User: A phenylalanine sits on a loop of my target, a bacterial DUF2958 domain-containing protein, in a site it shares with leucines, prolines and several charged residues. How does my minibinder meet that surface?

Target: MKLLTKEILEKLPPLYSQENEKDPMVICKFFYPDFSWTWYAIEFDGKDTFFGLVDGDEEELGYFTLSELQSNRGKLGLPIERDRFFTPRRLSETKKA

Starting binder: SLEKYRERFKSLKKEMMSYLNEEAKKSKNKKLVNEIIEYFDEWYDFVADHAMEELEKLEDEKERDALFEAFVEALEKRFNYILSIILANQ

The predicted pose of the binder on its target:
Amino acid sequence: MKLLTKEILEKLPPLYSQENEKDPMVICKFFYPDFSWTWYAIEFDGKDTFFGLVDGDEEELGYFTLSELQSNRGKLGLPIERDRFFTPRRLSETKKA
Amino acid sequence: SLEKYRERFKSLKKEMMSYLNEEAKKSKNKKLVNEIIEYFDEWYDFVADHAMEELEKLEDEKERDALFEAFVEALEKRFNYILSIILANQ
Repeated sequence: MKLLTKEILEKLPPLYSQENEKDPMVICKFFYPDFSWTWYAIEFDGKDTFFGLVDGDEEELGYFTLSELQSNRGKLGLPIERDRFFTPRRLSETKKA
Repeated sequence: SLEKYRERFKSLKKEMMSYLNEEAKKSKNKKLVNEIIEYFDEWYDFVADHAMEELEKLEDEKERDALFEAFVEALEKRFNYILSIILANQ
């Protein structure tokens, strides 16, 4: 499955571009269909590194990579997907979905 | 046998797709809802085929039953999410 499209890549701002924003825009969401972890991508370096919200055992802002998302499998062996029905929204609004 | 799991996946899909299609008739956003249903239709088949491959690797019936139920739970969680989007667009 392709986690990034040309459209999504064009929407993702570079790392640190929202560093002065208290409530940055989240551009896309990645999720396991068979596990509880979710990633909300805020910024991308154009190659491999995202900055965003990692909603795993705890909710933390941090860095994660496209390579990790592409290689990881959930507990039933299913790949991580990009939520094609997620629309960009502010970070504070991501839990409302 | 593995055939009972295949039949149960098929029956469950029929029930889920029937429900989604019925709710889709009430939608104010037909394009979005049709895309969601098409996604779920394809995704379901992918997961069910994968589940059958994993079930085949097991020989113990109790282990197969437990794994099957885990796959059903994953399908139901995704179904509920998809349904929530459809209901929000009525």

Expert: It uses its second and third helices. Binder Ile36, Tyr39 and Ile85 gather around that phenylalanine, target Phe85, while binder Phe46, Val47, His50 and Phe71 cover the target loop from Leu76 to Pro79. Every structure and binding outcome here comes from computation, not from experiment. Each trial is compared with the parent, the best design so far.

User: What does mutating binder Trp43 to Tyr do?

Expert: Predicted affinity stays about the same. Tryptophan rests on target Pro33 and hydrogen-bonds to Glu81. Tyrosine loses that bond but lies against target Met1, Pro33 and Glu81, which may compensate. The parent keeps Trp43.

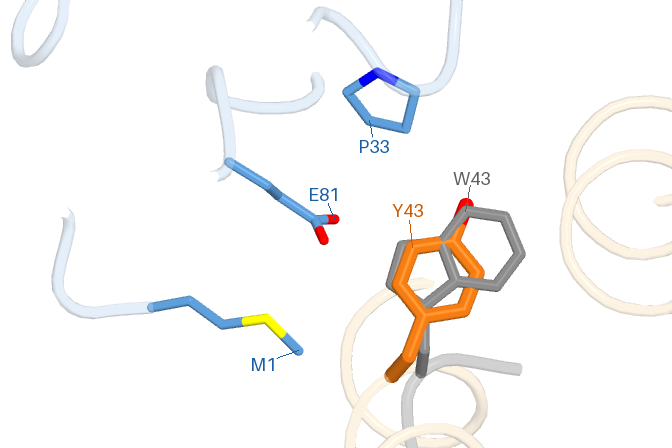
Trp43 to Tyr, with the old side chain gray, the new one orange, and target Met1, Pro33 and Glu81 blue. Dashes in these pictures mark polar contacts in a single prediction; only those that persist from model to model count as bonds in the text.

User: And binder Phe46 to Tyr?

Expert: Computed binding hardly moves. Either ring sits against target Pro79, and the added hydroxyl finds no partner on the target, so Phe46 stays.

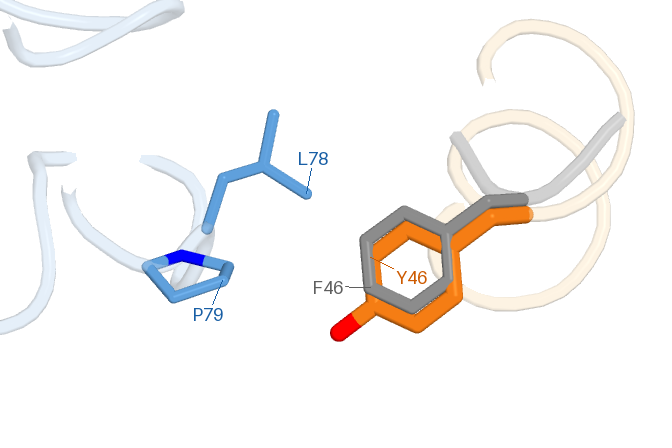
Phe46 to Tyr, with target Leu78 and Pro79.

User: What about binder Ala70 to Ile?

Expert: Predicted affinity falls sharply. Alanine, on helix 3, only grazes target Leu76, and with isoleucine the binder cannot be placed reliably. The branched side chain may be awkward here, but there are no new contacts to confirm that.

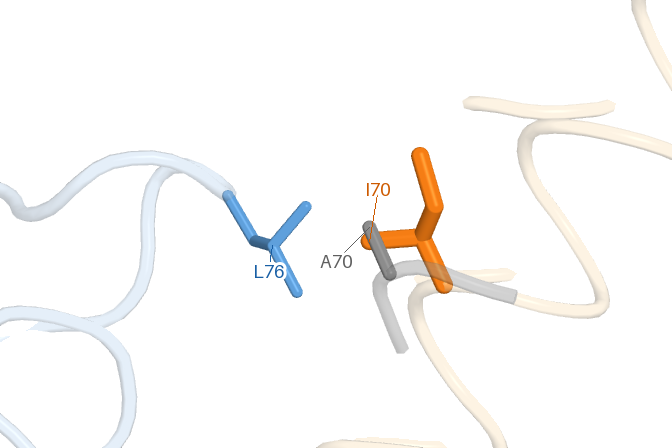
Ala70 to Ile, with target Leu76.

User: How does binder Arg78 to Trp fare?

Expert: This mutation is expected to reduce affinity. Tryptophan leans on target Phe31 just as arginine does, while binder Tyr81 stops packing against target Asp83. A flexible, positive side chain may suit this acidic neighborhood better than a rigid ring.

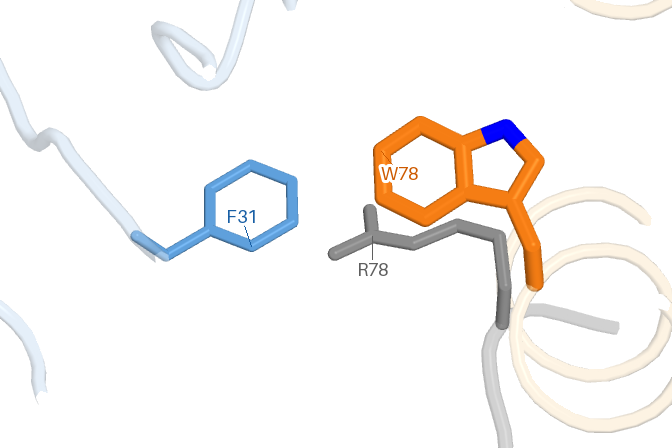
Arg78 to Trp, with target Phe31.

User: Suppose the binder takes Tyr39 to Phe and His50 to Thr together?

Expert: Computed binding goes down steeply, and no dependable arrangement of the complex emerges. In the parent, Tyr39 hydrogen-bonds to target Glu81, and His50 to the backbone of target Leu76. Phenylalanine lacks the hydroxyl and threonine has less reach, but this trial cannot apportion the loss.

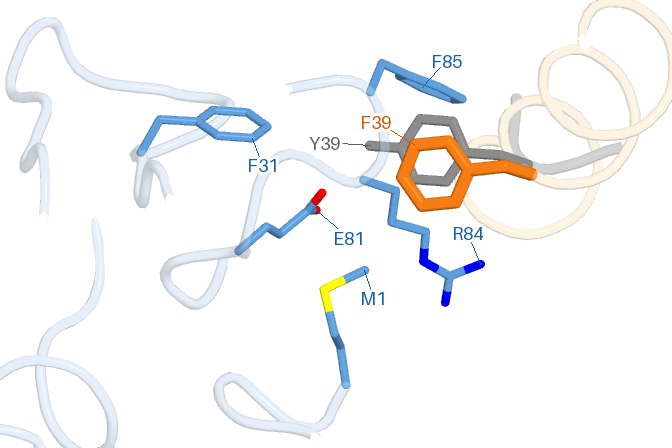
Tyr39 to Phe, with target Glu81, Arg84 and Phe85 among the residues drawn.

User: What happens with binder Tyr81 to Arg?

Expert: Predicted affinity is essentially unchanged. Tyrosine touches and hydrogen-bonds to target Asp83, whereas arginine puts its positive charge near target Lys29. That looks unfavorable, so the contacts do not explain the tie. Tyr81 remains.

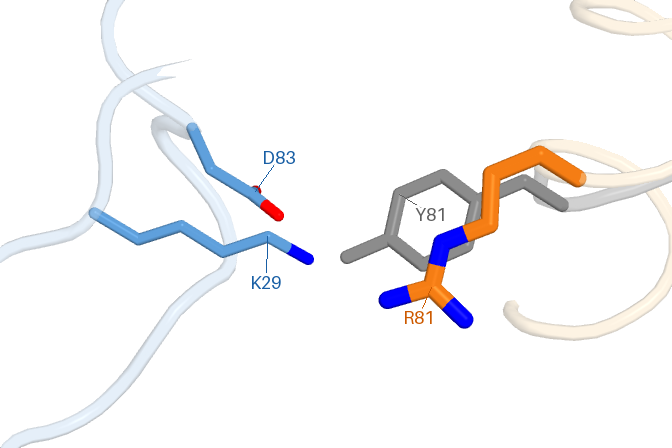
Tyr81 to Arg, with target Lys29 and Asp83.

User: And binder Ile36 to Leu?

Expert: Computed binding holds level. These equally sized hydrophobic side chains both meet target Phe85 from helix 2, and the mutation is not carried forward.

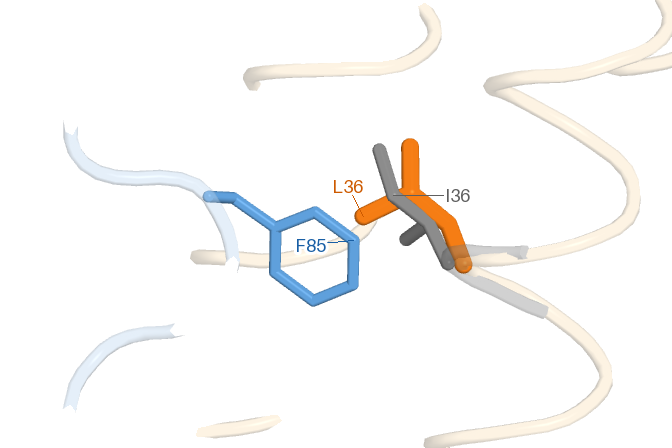
Ile36 to Leu, with target Phe85.

User: What about binder Tyr39 to Gln with Trp43 to Thr?

Expert: Predicted affinity decreases greatly, leaving no trustworthy model of the complex. The parent's rings cover target Pro33, Arg84 and Phe85, and both hydrogen-bond to Glu81. Replacing both with smaller polar groups probably removes too much packing. The starting design is still the parent.

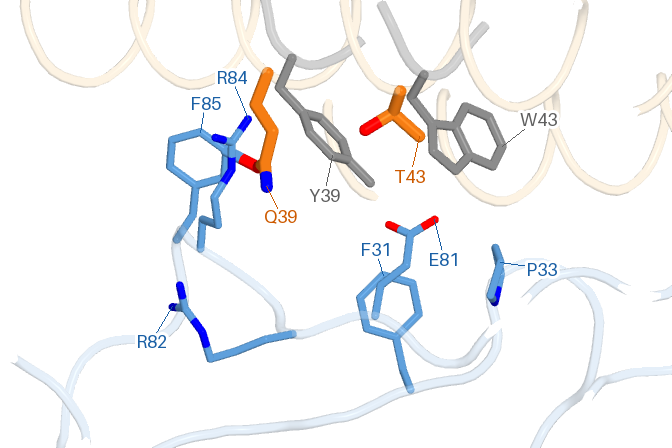
Tyr39 to Gln and Trp43 to Thr, with target residues including Pro33, Glu81, Arg84 and Phe85.

User: What does binder Ile36 to Ala do?

Expert: Predicted affinity rises, and this variant becomes the parent. Alanine still reaches target Phe85, though binder Tyr81 loses its packing on target Asp83. The contacts show no obvious gain. Since leucine ties with isoleucine, one possibility is that a smaller side chain lets the target's ring settle more comfortably.

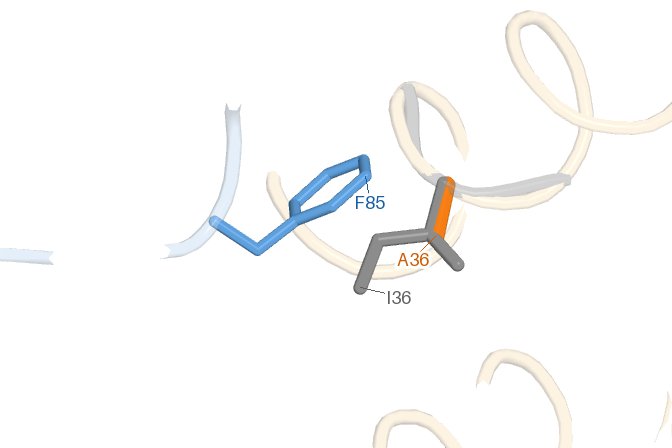
Ile36 to Ala, with target Phe85.

User: How about binder His50 to Phe on that parent?

Expert: There is little change in computed binding. Phenylalanine keeps the contacts with target Gly77 and Leu78 but cannot hydrogen-bond to the Leu76 backbone. Binder Ala70 now rests against that leucine, perhaps offsetting the loss. His50 is retained.

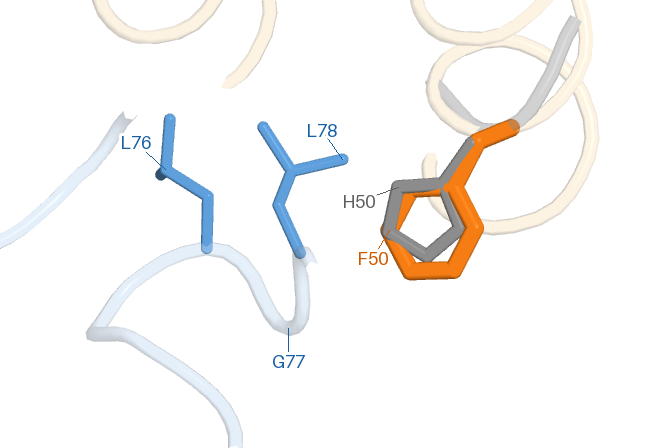
His50 to Phe, with target Leu76, Gly77 and Leu78.

User: And binder Ala70 to Ile, now with Ala36 in place?

Expert: Computed binding goes down. This time isoleucine is seen pressing on target Leu76, which alanine only brushes. The mutation loses on both parents, suggesting that this spot has little room for bulk, even hydrophobic bulk.

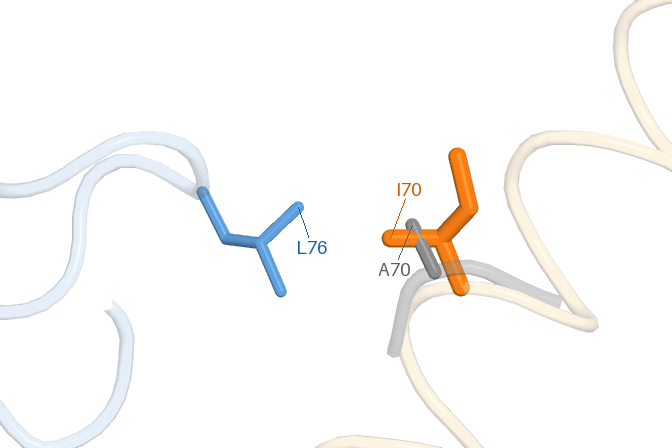
Ala70 to Ile, beside target Leu76.

User: What comes of binder Val47 to Lys plus Ile85 to Val?

Expert: The pair is expected to reduce affinity severely, and the binder's placement becomes uncertain. In the parent, Val47 contacts target Leu78 and Ile85 contacts target Phe85. A charge against leucine is a plausible cost, although this trial does not separate the mutations.

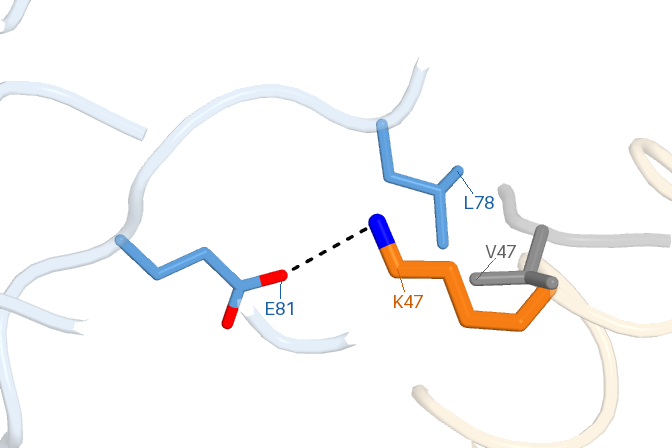
Val47 to Lys, with target Leu78 and Glu81.

User: What about binder Ala74 to Val?

Expert: Predicted affinity increases, so Val74 joins Ala36 in the parent. Alanine scarcely reaches target Pro33 and Leu76, whereas valine sits against Pro33 and Asp34, apparently filling spare space. Elsewhere, binder Arg78 gains a salt bridge to target Glu81, binder Ala70 meets target Leu76, and binder Tyr81 meets target Phe85. Binder Trp43, meanwhile, loses its contact with Pro33.

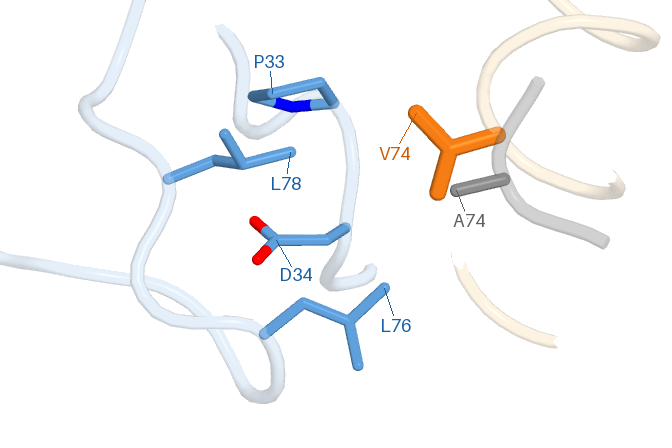
Ala74 to Val, with target Pro33, Asp34, Leu76 and Leu78.

User: And binder Ile85 to Val alone?

Expert: Computed binding is about equal, and Ile85 stays. Valine still touches target Phe85, though binder Arg78 loses its salt bridge. This points toward Lys47 as the trouble in the earlier pair, with the caveat that the parents differ.

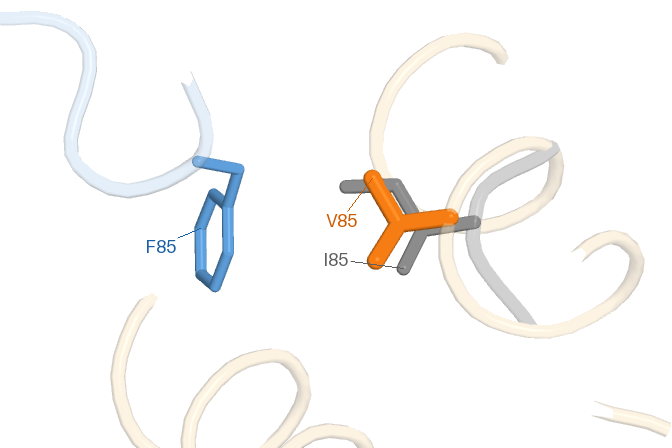
Ile85 to Val, with target Phe85.

User: How does binder Val47 to Ile compare?

Expert: Predicted affinity holds steady. Both side chains lie against target Leu78, and the salt bridge from binder Arg78 again drops out. The position seems to accept a slightly larger hydrophobic group without benefit, so the parent keeps Val47.

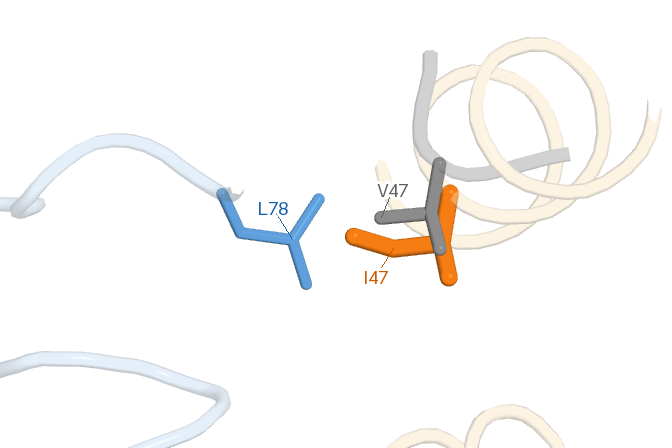
Val47 to Ile, with target Leu78.

User: What about binder Tyr39 to Asp with Trp43 to Phe?

Expert: Together they are expected to enhance affinity, and both enter the parent. Aspartate keeps tyrosine's contacts with target Arg84 and Phe85, and exchanges the hydrogen bond to Glu81 for a salt bridge with Arg84. Phenylalanine gives up tryptophan's contact with target Met1 and its bond to Glu81, lying against Pro33 and Glu81 instead. Binder Arg78 comes off target Phe31.

Unlike glutamine and threonine, this pair offers a complementary charge and retains a ring, which may explain the difference. Neither mutation can be credited alone.

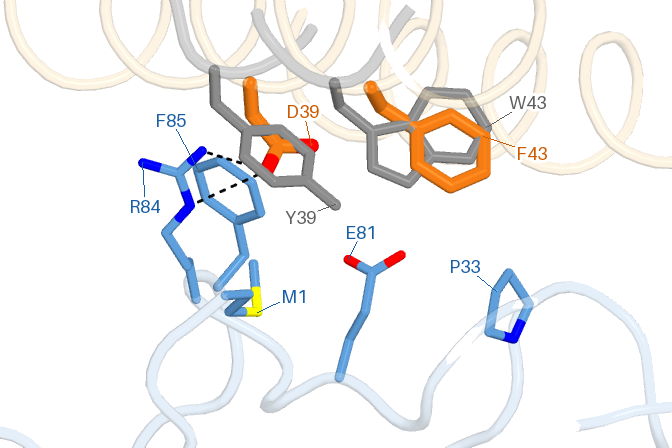
Tyr39 to Asp and Trp43 to Phe, with target Met1, Pro33, Glu81, Arg84 and Phe85.

User: And binder Tyr81 to Trp with Ile85 to Ala?

Expert: Predicted affinity falls. Tryptophan touches target Phe31 as well as Asp83 and Phe85, but lacks tyrosine's hydrogen bond to Asp83. Alanine has no lasting contact with the target, and binder Leu32 also leaves Phe85. Either the lost bond or the thinner cover on that ring could be responsible, and neither mutation is kept.

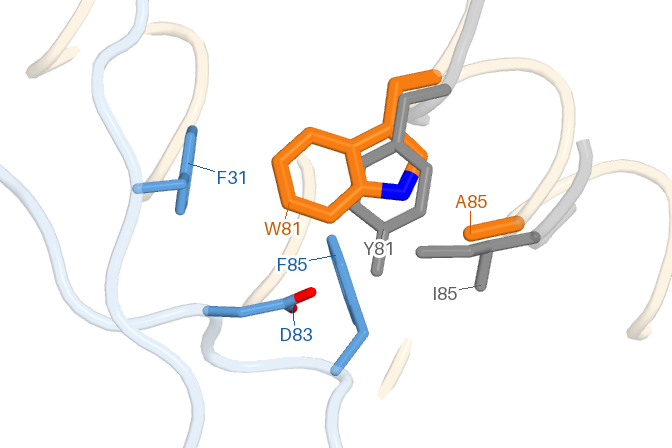
Tyr81 to Trp and Ile85 to Ala, with target Phe31, Asp83 and Phe85.

User: Which design ranks highest overall?

Expert: The one carrying Ile36 to Ala, Tyr39 to Asp, Trp43 to Phe and Ala74 to Val. Its predicted affinity is far above that of the start, and its interface is modelled with confidence.

Its sequence: SLEKYRERFKSLKKEMMSYLNEEAKKSKNKKLVNEAIEDFDEFYDFVADHAMEELEKLEDEKERDALFEAFVEVLEKRFNYILSIILANQ

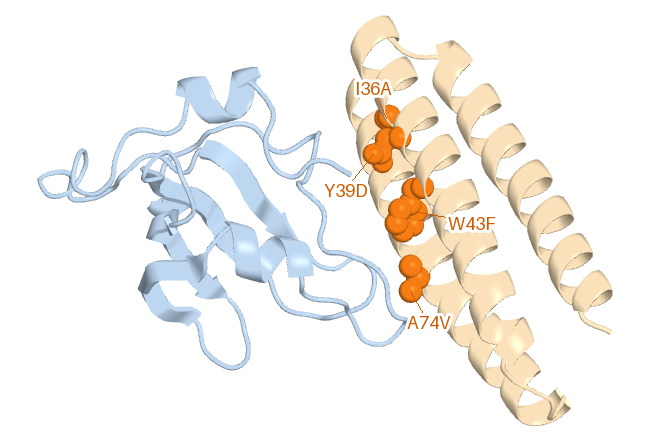
The whole final complex, with the target pale blue, the binder pale orange, and side chains that differ from the start as orange spheres.

User: So what does this target want from a binder?

Expert: The predictions favor hydrophobic contacts of well-matched size. Target Phe85 is surrounded by binder Leu32, Ala36, Tyr81, Ile82 and Ile85, with a small residue preferred at 36 and valine tolerated at 85. The target loop from Leu76 to Pro79 takes rings at binder positions 46, 50 and 71, valine or isoleucine at 47, and alanine at 70. Target Pro33 suits valine at binder position 74 and an aromatic residue at 43.

They also favor complementary polar groups: binder Asp39 and Glu42 pair with target Arg84, and binder Arg78 with target Glu81. Binder Tyr81 hydrogen-bonds to target Asp83, although that bond appears dispensable in the starting design.

In the binder, the predictions argue against isoleucine at 70, tryptophan at 78 and probably lysine at 47. They also disfavor the combinations of Phe39 with Thr50, Gln39 with Thr43, and Trp81 with Ala85, each of which gives up hydrogen bonding while shrinking a side chain that lies against the target.